Our target was a small DUF4170 domain-containing protein from Alphaproteobacteria. The site combined a helix, strands and neighboring loops, and the binder was a nanobody.

Target: MAEIAASKSQVLHLVFGGALQDLDGVAFKNPESLDVVGIYPDYEAAYNAWKDVSHRNLDDALRRYFIVDLQSLIDPEQ

Starting nanobody: QVQLQESGGGLVQPGSSLRLSCAASGFDDFDYFMHWVRQAPGKGPEWVSIISDDGSRTNYATSVKGRFSISRDNPSKTLYLQMNSLRPEDSAVYYCARHDPFYRSYGGGRPFAYRGQGTQVTVSS

The two are predicted to dock like this:
Amino acid sequence: MAEIAASKSQVLHLVFGGALQDLDGVAFKNPESLDVVGIYPDYEAAYNAWKDVSHRNLDDALRRYFIVDLQSLIDPEQ
Amino acid sequence: QVQLQESGGGLVQPGSSLRLSCAASGFDDFDYFMHWVRQAPGKGPEWVSIISDDGSRTNYATSVKGRFSISRDNPSKTLYLQMNSLRPEDSAVYYCARHDPFYRSYGGGRPFAYRGQGTQVTVSS
């Protein structure tokens, strides 16, 4: 009968990316082998990770990374 | 409202130099990675160059490396492209573009959806 205590407020964000087919869209060259950078507890942490991976891949013009708000998808009450 | 405005294009002879400018307005901070992209008639967009948010890192397409130089002045929210040793194949409309992590934040989800109206560069004898 024990109830779980309320958790801290979170807004989960995913950072992922890979090589695009071209610069006209967001279709990936190899969608089965994307680089999943991580899931982060808030936007600021995701943005820092996104910026870091974008910096590390600055030499590859087709390699692009994105941030996705996962929290809204898994918690429809928000 | 965020806006980008390119300028500095023109008609020049091969071997000439031009300096393009990109003025940003509506930004609270000018701390984005920025690109130059160009598009010739009947062709898809061609990536030209990128610069990091603080200007410490840059990269160029092979076709322009050694001839073009990207720079920025963050206090004035301005991006530049110095183009030296211009060739006829450099003729295009040049766009500056913001590097975004979200499509839904700007312009419907294309990697370069957020860009200005462009400035024409024509290199001919």

Every structure and outcome here was predicted by a model, and none was tested by experiment. Residues are numbered sequentially along each chain, with no antibody numbering scheme.

At the start, the nanobody's first two binding loops, CDR1 and CDR2, covered the target from K51 to D59. The third, CDR3, reached target L23, Y43, W50, R64 and I67, and the framework leaned on target L23, D24 and A61. At each step, a script made changes to the reference, meaning the best design so far.

## Step 1: Along CDR3

We began with D100P+F102I+R110D+F112Q. In the binder, F102 rested on target Y43 and F112 on target L23, while D100 grazed target W50 and R64, and R110 had no stable partner. Predicted binding was reduced. The variant could not be placed reliably, so no contacts were available to explain why.

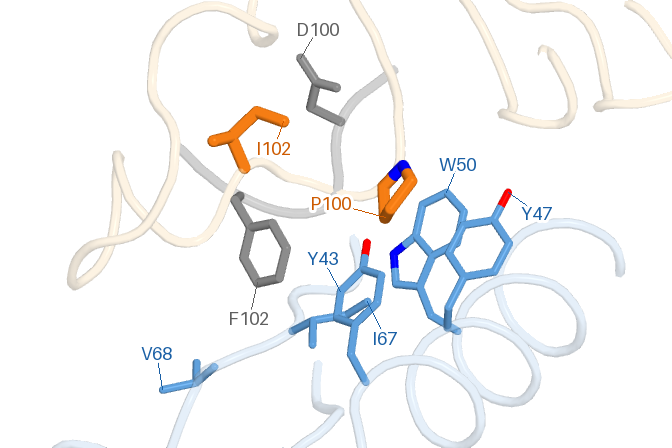
D100P+F102I near target Y43, W50 and I67, with old side chains gray, new ones orange and target residues blue. Only one of the repeated predictions is pictured each time, with dashes for its possible hydrogen bonds; a bond that most other predictions lack is treated as absent in the text.

## Step 2: Positions 102 and 110

F102S+R110L replaced the ring on target Y43 and the unengaged arginine. Predicted binding was essentially unchanged, and the reference stayed. Binder S102 lost the contact, but L110 met target L23 and binder Y103 found target F16, so the gains may have offset the loss.

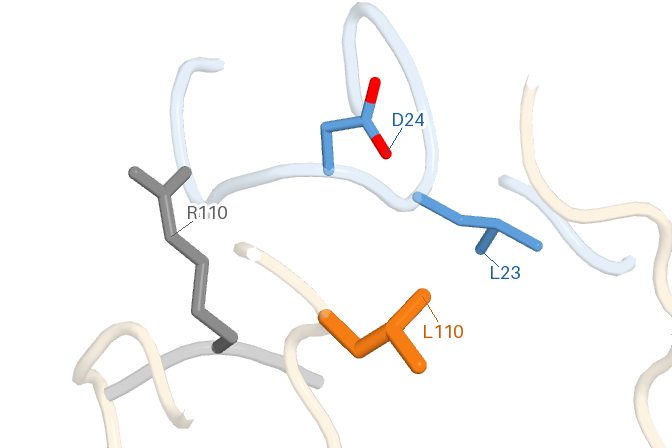
R110L beside target L23 and D24, with the old binder overlaid on the new pose.

## Step 3: Tyrosines and a threonine

Next came F33T+S56Y+P101Y+P111Y. Binder F33 lay across target K51, S54 and H55, and P101 sat against target W50 and I67, with a backbone hydrogen bond to the latter. Binder S56 and P111 made little contact. The variant was far inferior by the score and had no dependable pose. Disturbing F33 or P101 was a plausible cause, though neither was isolated.

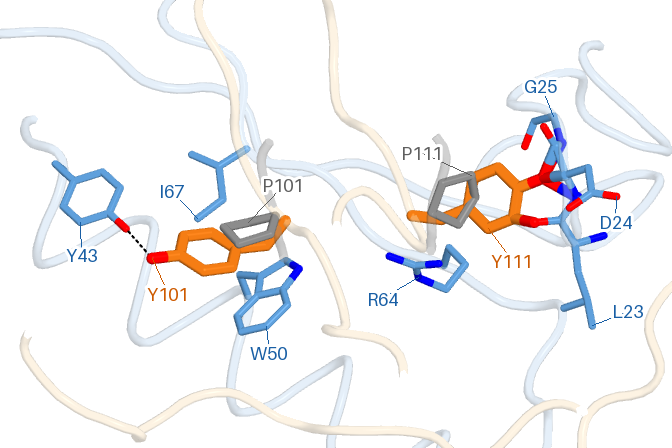
P101Y+P111Y with target L23, W50, R64 and I67.

## Step 4: Across the three loops

In F33R+R57Y+F102Y+R104N, F33 had covered the target helix and F102 had touched target Y43. R57 had leaned on target L58 and hydrogen-bonded to the backbone of target H55, while R104 was free. Predicted binding was sharply reduced, with no clear pose. One possibility was that arginine at 33 sat poorly beside the positively charged target K51.

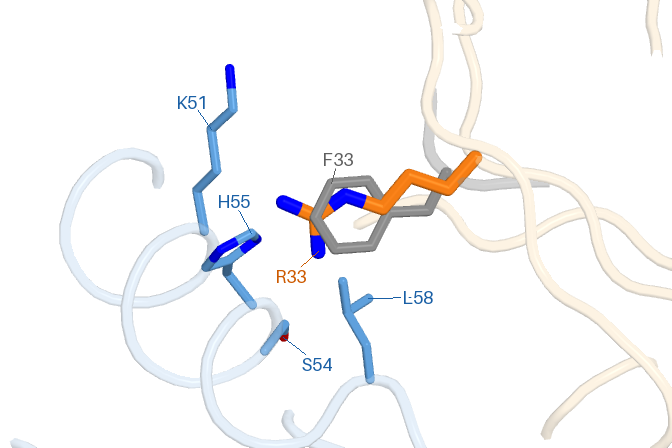
F33R facing target K51, S54, H55 and L58.

## Step 5: Two small residues

S52H+G109Y enlarged a serine that brushed target H55 and L58, and a glycine without lasting contacts. The pair was predicted to diminish binding. No trustworthy pose emerged, so crowding or lost loop flexibility could only be guessed at.

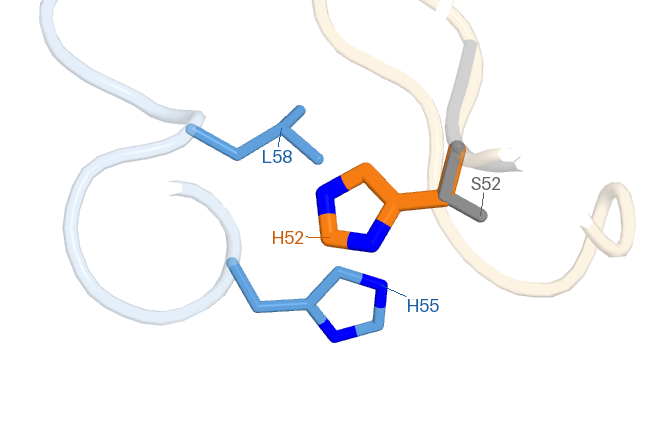
S52H near target H55 and L58, with the variant overlaid on the earlier pose.

## Step 6: Position 53 and CDR3

D53N+F102M+G109Y+R110Y altered the salt bridge partner of target K51, the ring on target Y43, and two unengaged positions. This design was inferior by the score. Its placement was uncertain, leaving the cause open.

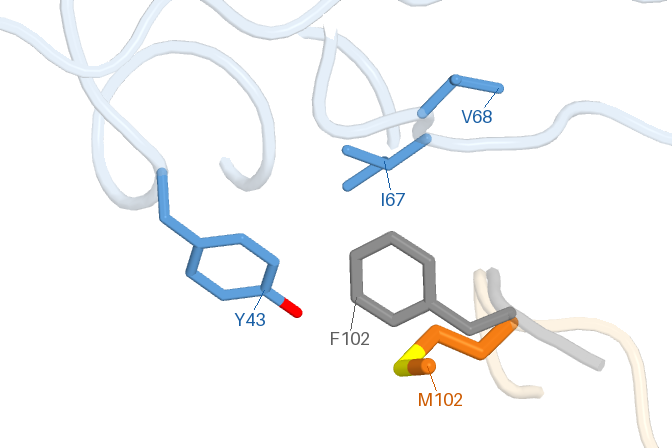
F102M near target Y43, I67 and V68.

## Step 7: Positions 57 and 99

With R57Y+H99T, we changed the arginine holding target H55 and L58, and the histidine against target W50 and R64. Predicted binding was reduced, and the pose was unresolved. A rigid tyrosine may have been unable to mimic arginine's flexible reach, but R57Y was never tried alone.

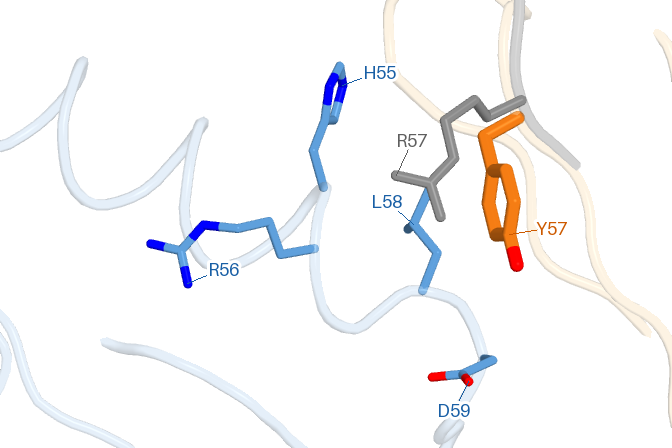
R57Y beside target H55, R56, L58 and D59.

## Step 8: Rearranging charges

D31N+R57K+H99D+F102N revisited those two positions, along with D31, which skimmed target Y47 and K51, and F102 on target Y43. By the score, it was about level with the reference and was not kept. Binder K57 lay against target H55 and L58 without the hydrogen bond, and N102 left target Y43. A new salt bridge from D99 to target R64 may have compensated.

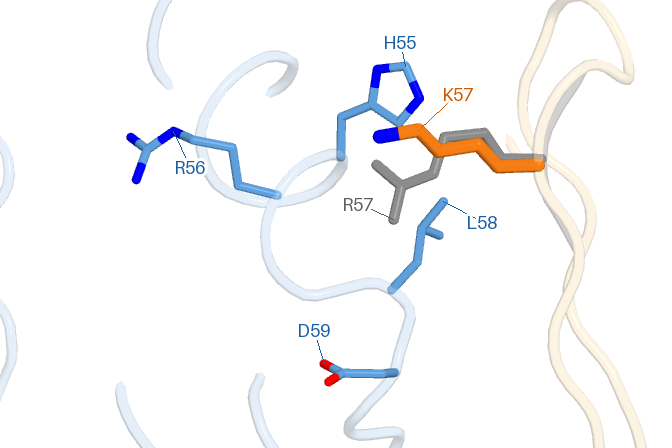
R57K alongside target H55 and L58.

## Step 9: Leucines, lysine and glycine

D53L+F102L+R110K+P111G replaced the partners of target K51 and Y43, the free R110, and a proline lightly touching target L23, G25 and R64. Predicted binding was much the same, so the starting design remained the reference. The leucines preserved the packing, although the salt bridge vanished. New contacts from binder D31 to target Y47 and binder F33 to target W50 perhaps made up the difference.

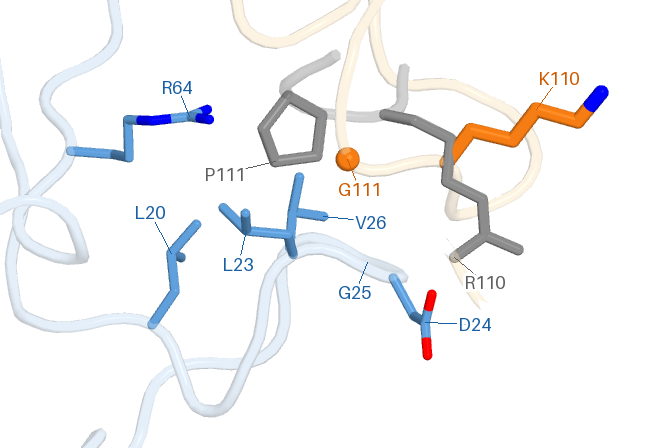
R110K+P111G near target L23, D24, G25, V26 and R64.

## Step 10: Positions 107 and 110

G107L+R110M put hydrophobic side chains at two positions with no consistent target contact. Predicted binding was improved, and this became the reference.

Binder M110 settled against target L23 and formed a backbone hydrogen bond with it, while L107 only grazed it. The backbone of binder G109 gained hydrogen bonds to target L23, G25 and R64, although binder P45 and H99 let go of target D24 and R64, respectively. Nonpolar contact may have drawn the loops together. Since leucine at 110 had also reached target L23 without a net gain, the credit belonged to the pair.

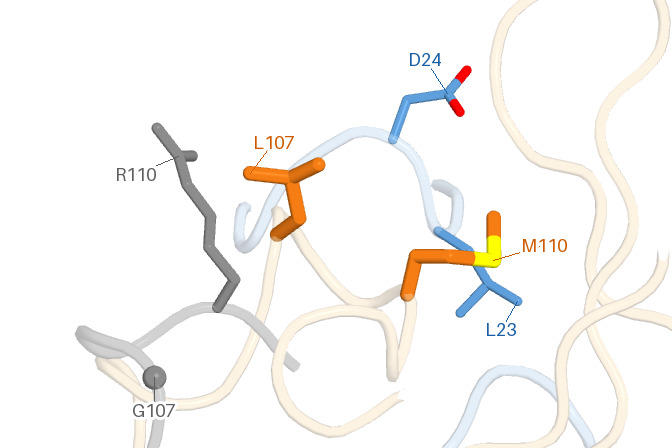
G107L+R110M by target L23 and D24, with the old binder overlaid on the new pose.

## Step 11: Lysine and glutamine

R57K+H99Q changed the residues contacting target H55 and L58, and target W50. The result was inferior by the score. Both replacements kept those contacts, but elsewhere binder D31 lost a hydrogen bond to target K51, and G109 lost those to target G25 and R64. The cost therefore seemed indirect.

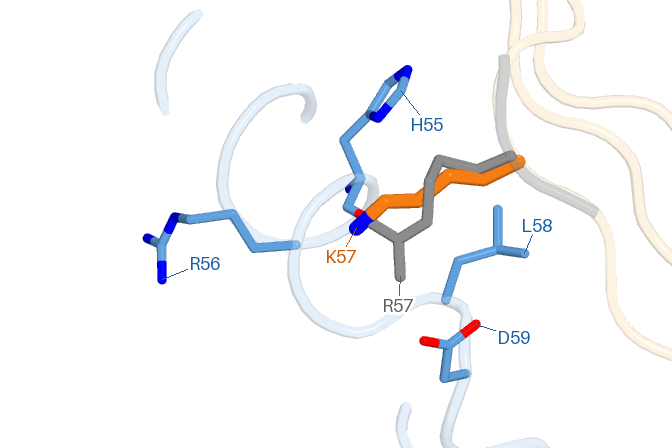
R57K with target H55, R56, L58 and D59.

## Step 12: Positions 59 and 111

Before N59V+P111K, the asparagine hydrogen-bonded to the backbone of target L58 and D59, and the proline just reached target R64. These changes were predicted to diminish binding. Valine still touched both residues, but its side chain could form no hydrogen bonds. Binder G109 also lost its bonds to target L23 and G25, and F102 left target Y43, so either change could have been responsible.

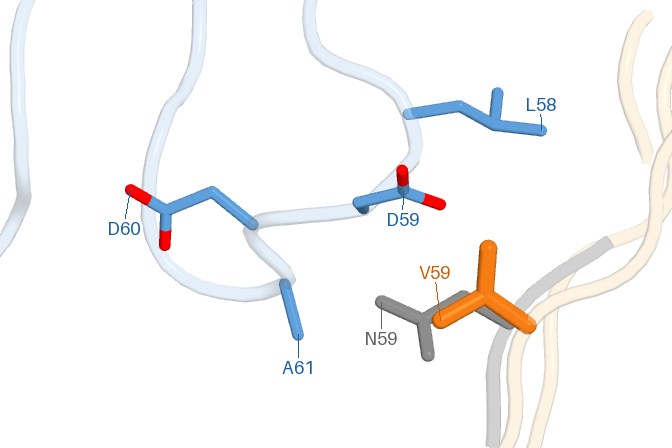
N59V against target L58, D59, D60 and A61.

## Step 13: Positions 52 and 99

S52Y+H99N replaced the serine close to target H55 and L58, and the histidine on target W50. Predicted binding was greatly reduced, and no reliable pose remained. Together with step 5, this hinted that position 52 had little room for a ring.

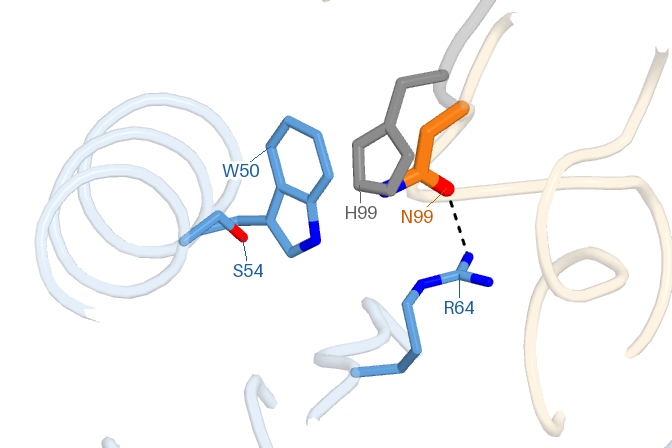
H99N among target W50, S54 and R64.

## Step 14: Glycines in and out

Then came D31E+R57G+G108S+G109H. D31 had hydrogen-bonded to target K51, R57 to target H55, and G109 to target L23, G25 and R64, while G108 skimmed the target loop from L23 to V26. By the score, the variant was inferior. All those bonds disappeared, and new contacts, including one from binder H99 to target R64, apparently fell short. The CDR3 turn may have needed glycine's backbone freedom at 109.

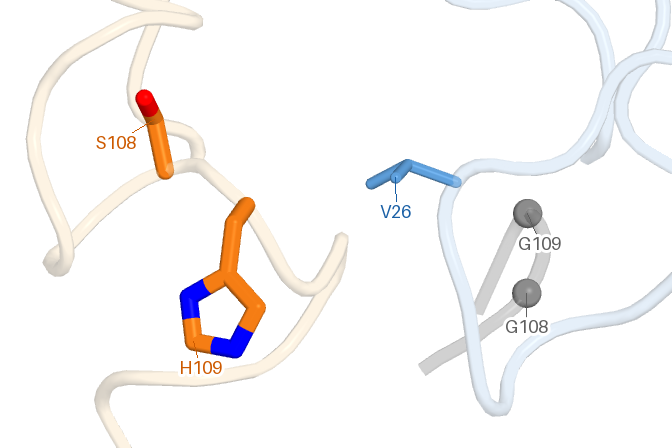
G108S+G109H near target V26, with the old binder overlaid on the new pose.

## Step 15: Positions 35 and 101

H35Q+P101Y changed a histidine with only a glancing contact to target R64, and the proline nestled against target W50 and I67. The pair was predicted to diminish binding greatly and gave no convincing pose. Both designs carrying P101Y fared very poorly, suggesting that this spot suited proline's compact ring.

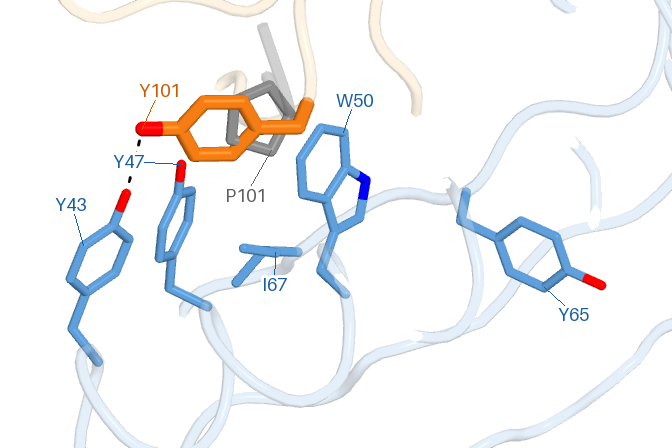
P101Y amid target Y43, Y47, W50, Y65 and I67.

## Step 16: CDR2 and CDR3

R57K+H99Q+F102S+G108K altered the partners of target H55 and L58, W50, and Y43, plus the glycine skimming target L23 to V26. This combination was superior by the score and became the reference.

Binder K57 and Q99 maintained the old contacts, S102 brushed target F66 and I67, and K108 just reached target E77. Binder Y103 left target V26, gaining contact with target V68 and a backbone hydrogen bond to target I67, and F33 added target W50. These gains may have outweighed hydrogen bonds lost at binder D31 and G109. Context mattered: R57K+H99Q alone had been unfavorable, and adding F102S+G108K reversed the outcome.

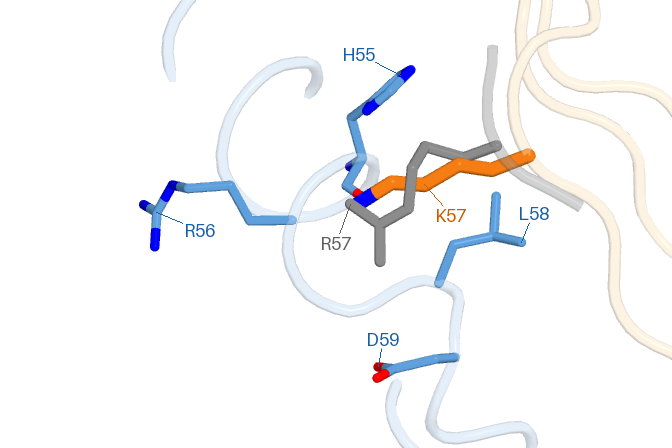
R57K next to target H55 and L58.

## Step 17: Positions 53 and 106

D53G+Y106V replaced the aspartate paired with target K51, and a tyrosine that covered target L20, V26 and F66 while hydrogen-bonding to the backbone of target G25. Predicted binding was reduced. Glycine made no lasting contact, and valine retained only target V26 and F66. Both were probably too short to do their predecessors' work.

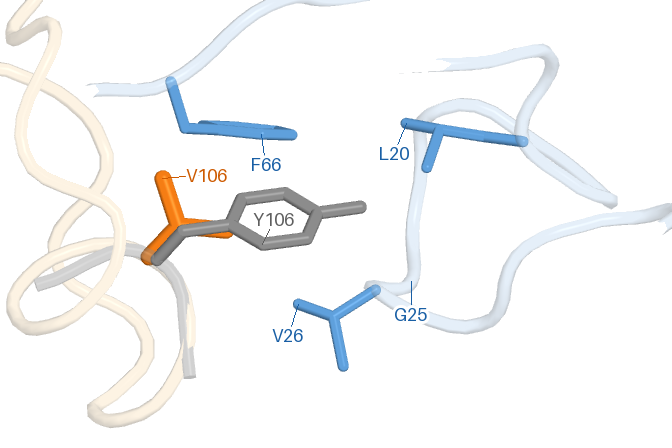
Y106V with target L20, G25, V26 and F66.

## Step 18: CDR1 and the middle of CDR3

In D31Q+S102T+Y103R+R104H, the first two positions had made only faint contacts. Y103 had lain on target F16, F66 and V68 and bonded to target I67, while R104 had touched target P76 and bonded to the backbone of target S72. The design was far inferior by the score. R103 and H104 hardly reached the target, and binder Y106 and L107 slipped off target V26. A charged residue at 103 probably suited the hydrophobic patch poorly.

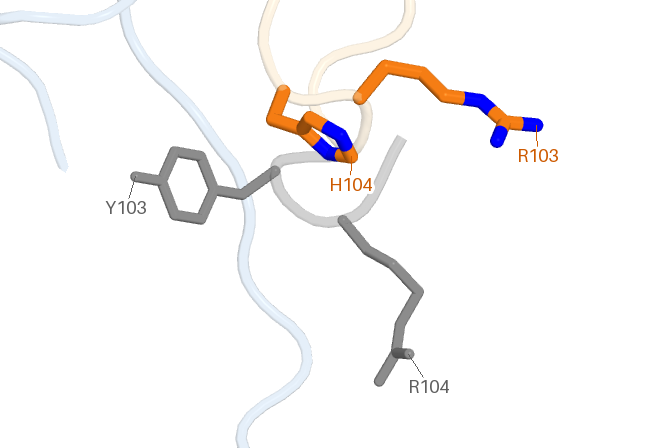
Y103R+R104H, with the old binder overlaid on the new pose and no target residue near enough to draw.

## Step 19: From 103 to 112

Y103P+R104E+G109A+F112G changed the same tyrosine and arginine, plus two residues that by then had no stable contacts. Predicted binding was markedly reduced. Proline kept target F66 and V68 but lost F16 and the bond to I67, plausibly because it lacked a backbone NH. Binder E104 disengaged, perhaps repelled by target E77, and Y106 lost its bond to target G25.

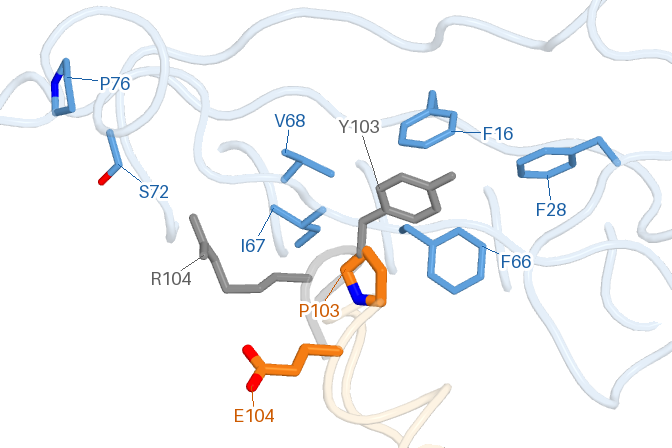
Y103P+R104E near target F16, F66, I67, V68, S72 and P76.

## What this target wanted

The best design came from step 16 and carried R57K+H99Q+F102S+G107L+G108K+R110M. It was far superior to the start by the score, with a moderately confident predicted interface.

Final nanobody: QVQLQESGGGLVQPGSSLRLSCAASGFDDFDYFMHWVRQAPGKGPEWVSIISDDGSKTNYATSVKGRFSISRDNPSKTLYLQMNSLRPEDSAVYYCARQDPSYRSYLKGMPFAYRGQGTQVTVSS

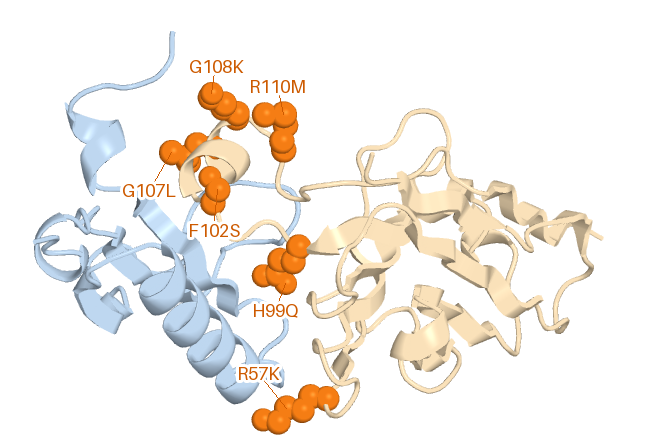
The final complex, with the target pale blue, the binder pale orange and side chains that differ from the start as orange spheres.

Because changes always came in groups, lessons about single positions remained inferences. The predictions favored rings on the target's nonpolar surfaces: binder F33 along the helix, compact P101 against target Y47, W50 and I67, Y103 on target F16, F66 and V68, and Y106 on target L20, V26 and F66. Binder P101 and Y103 also paired with the backbone of target I67, while binder W47, I50 and Q99 added packing.

Around that core, they favored polar side chains reaching the target backbone from 57, 59 and 104, and a side chain at 53 long enough to meet target K51. They preferred the hydrophobic pair at 107 and 110, although M110 was not among the final contacts, and needed no ring at 102. They argued against bulky rings at 52, 57 or 101, against replacing G109, and against giving up the aromatic residues at 33, 103 and 106.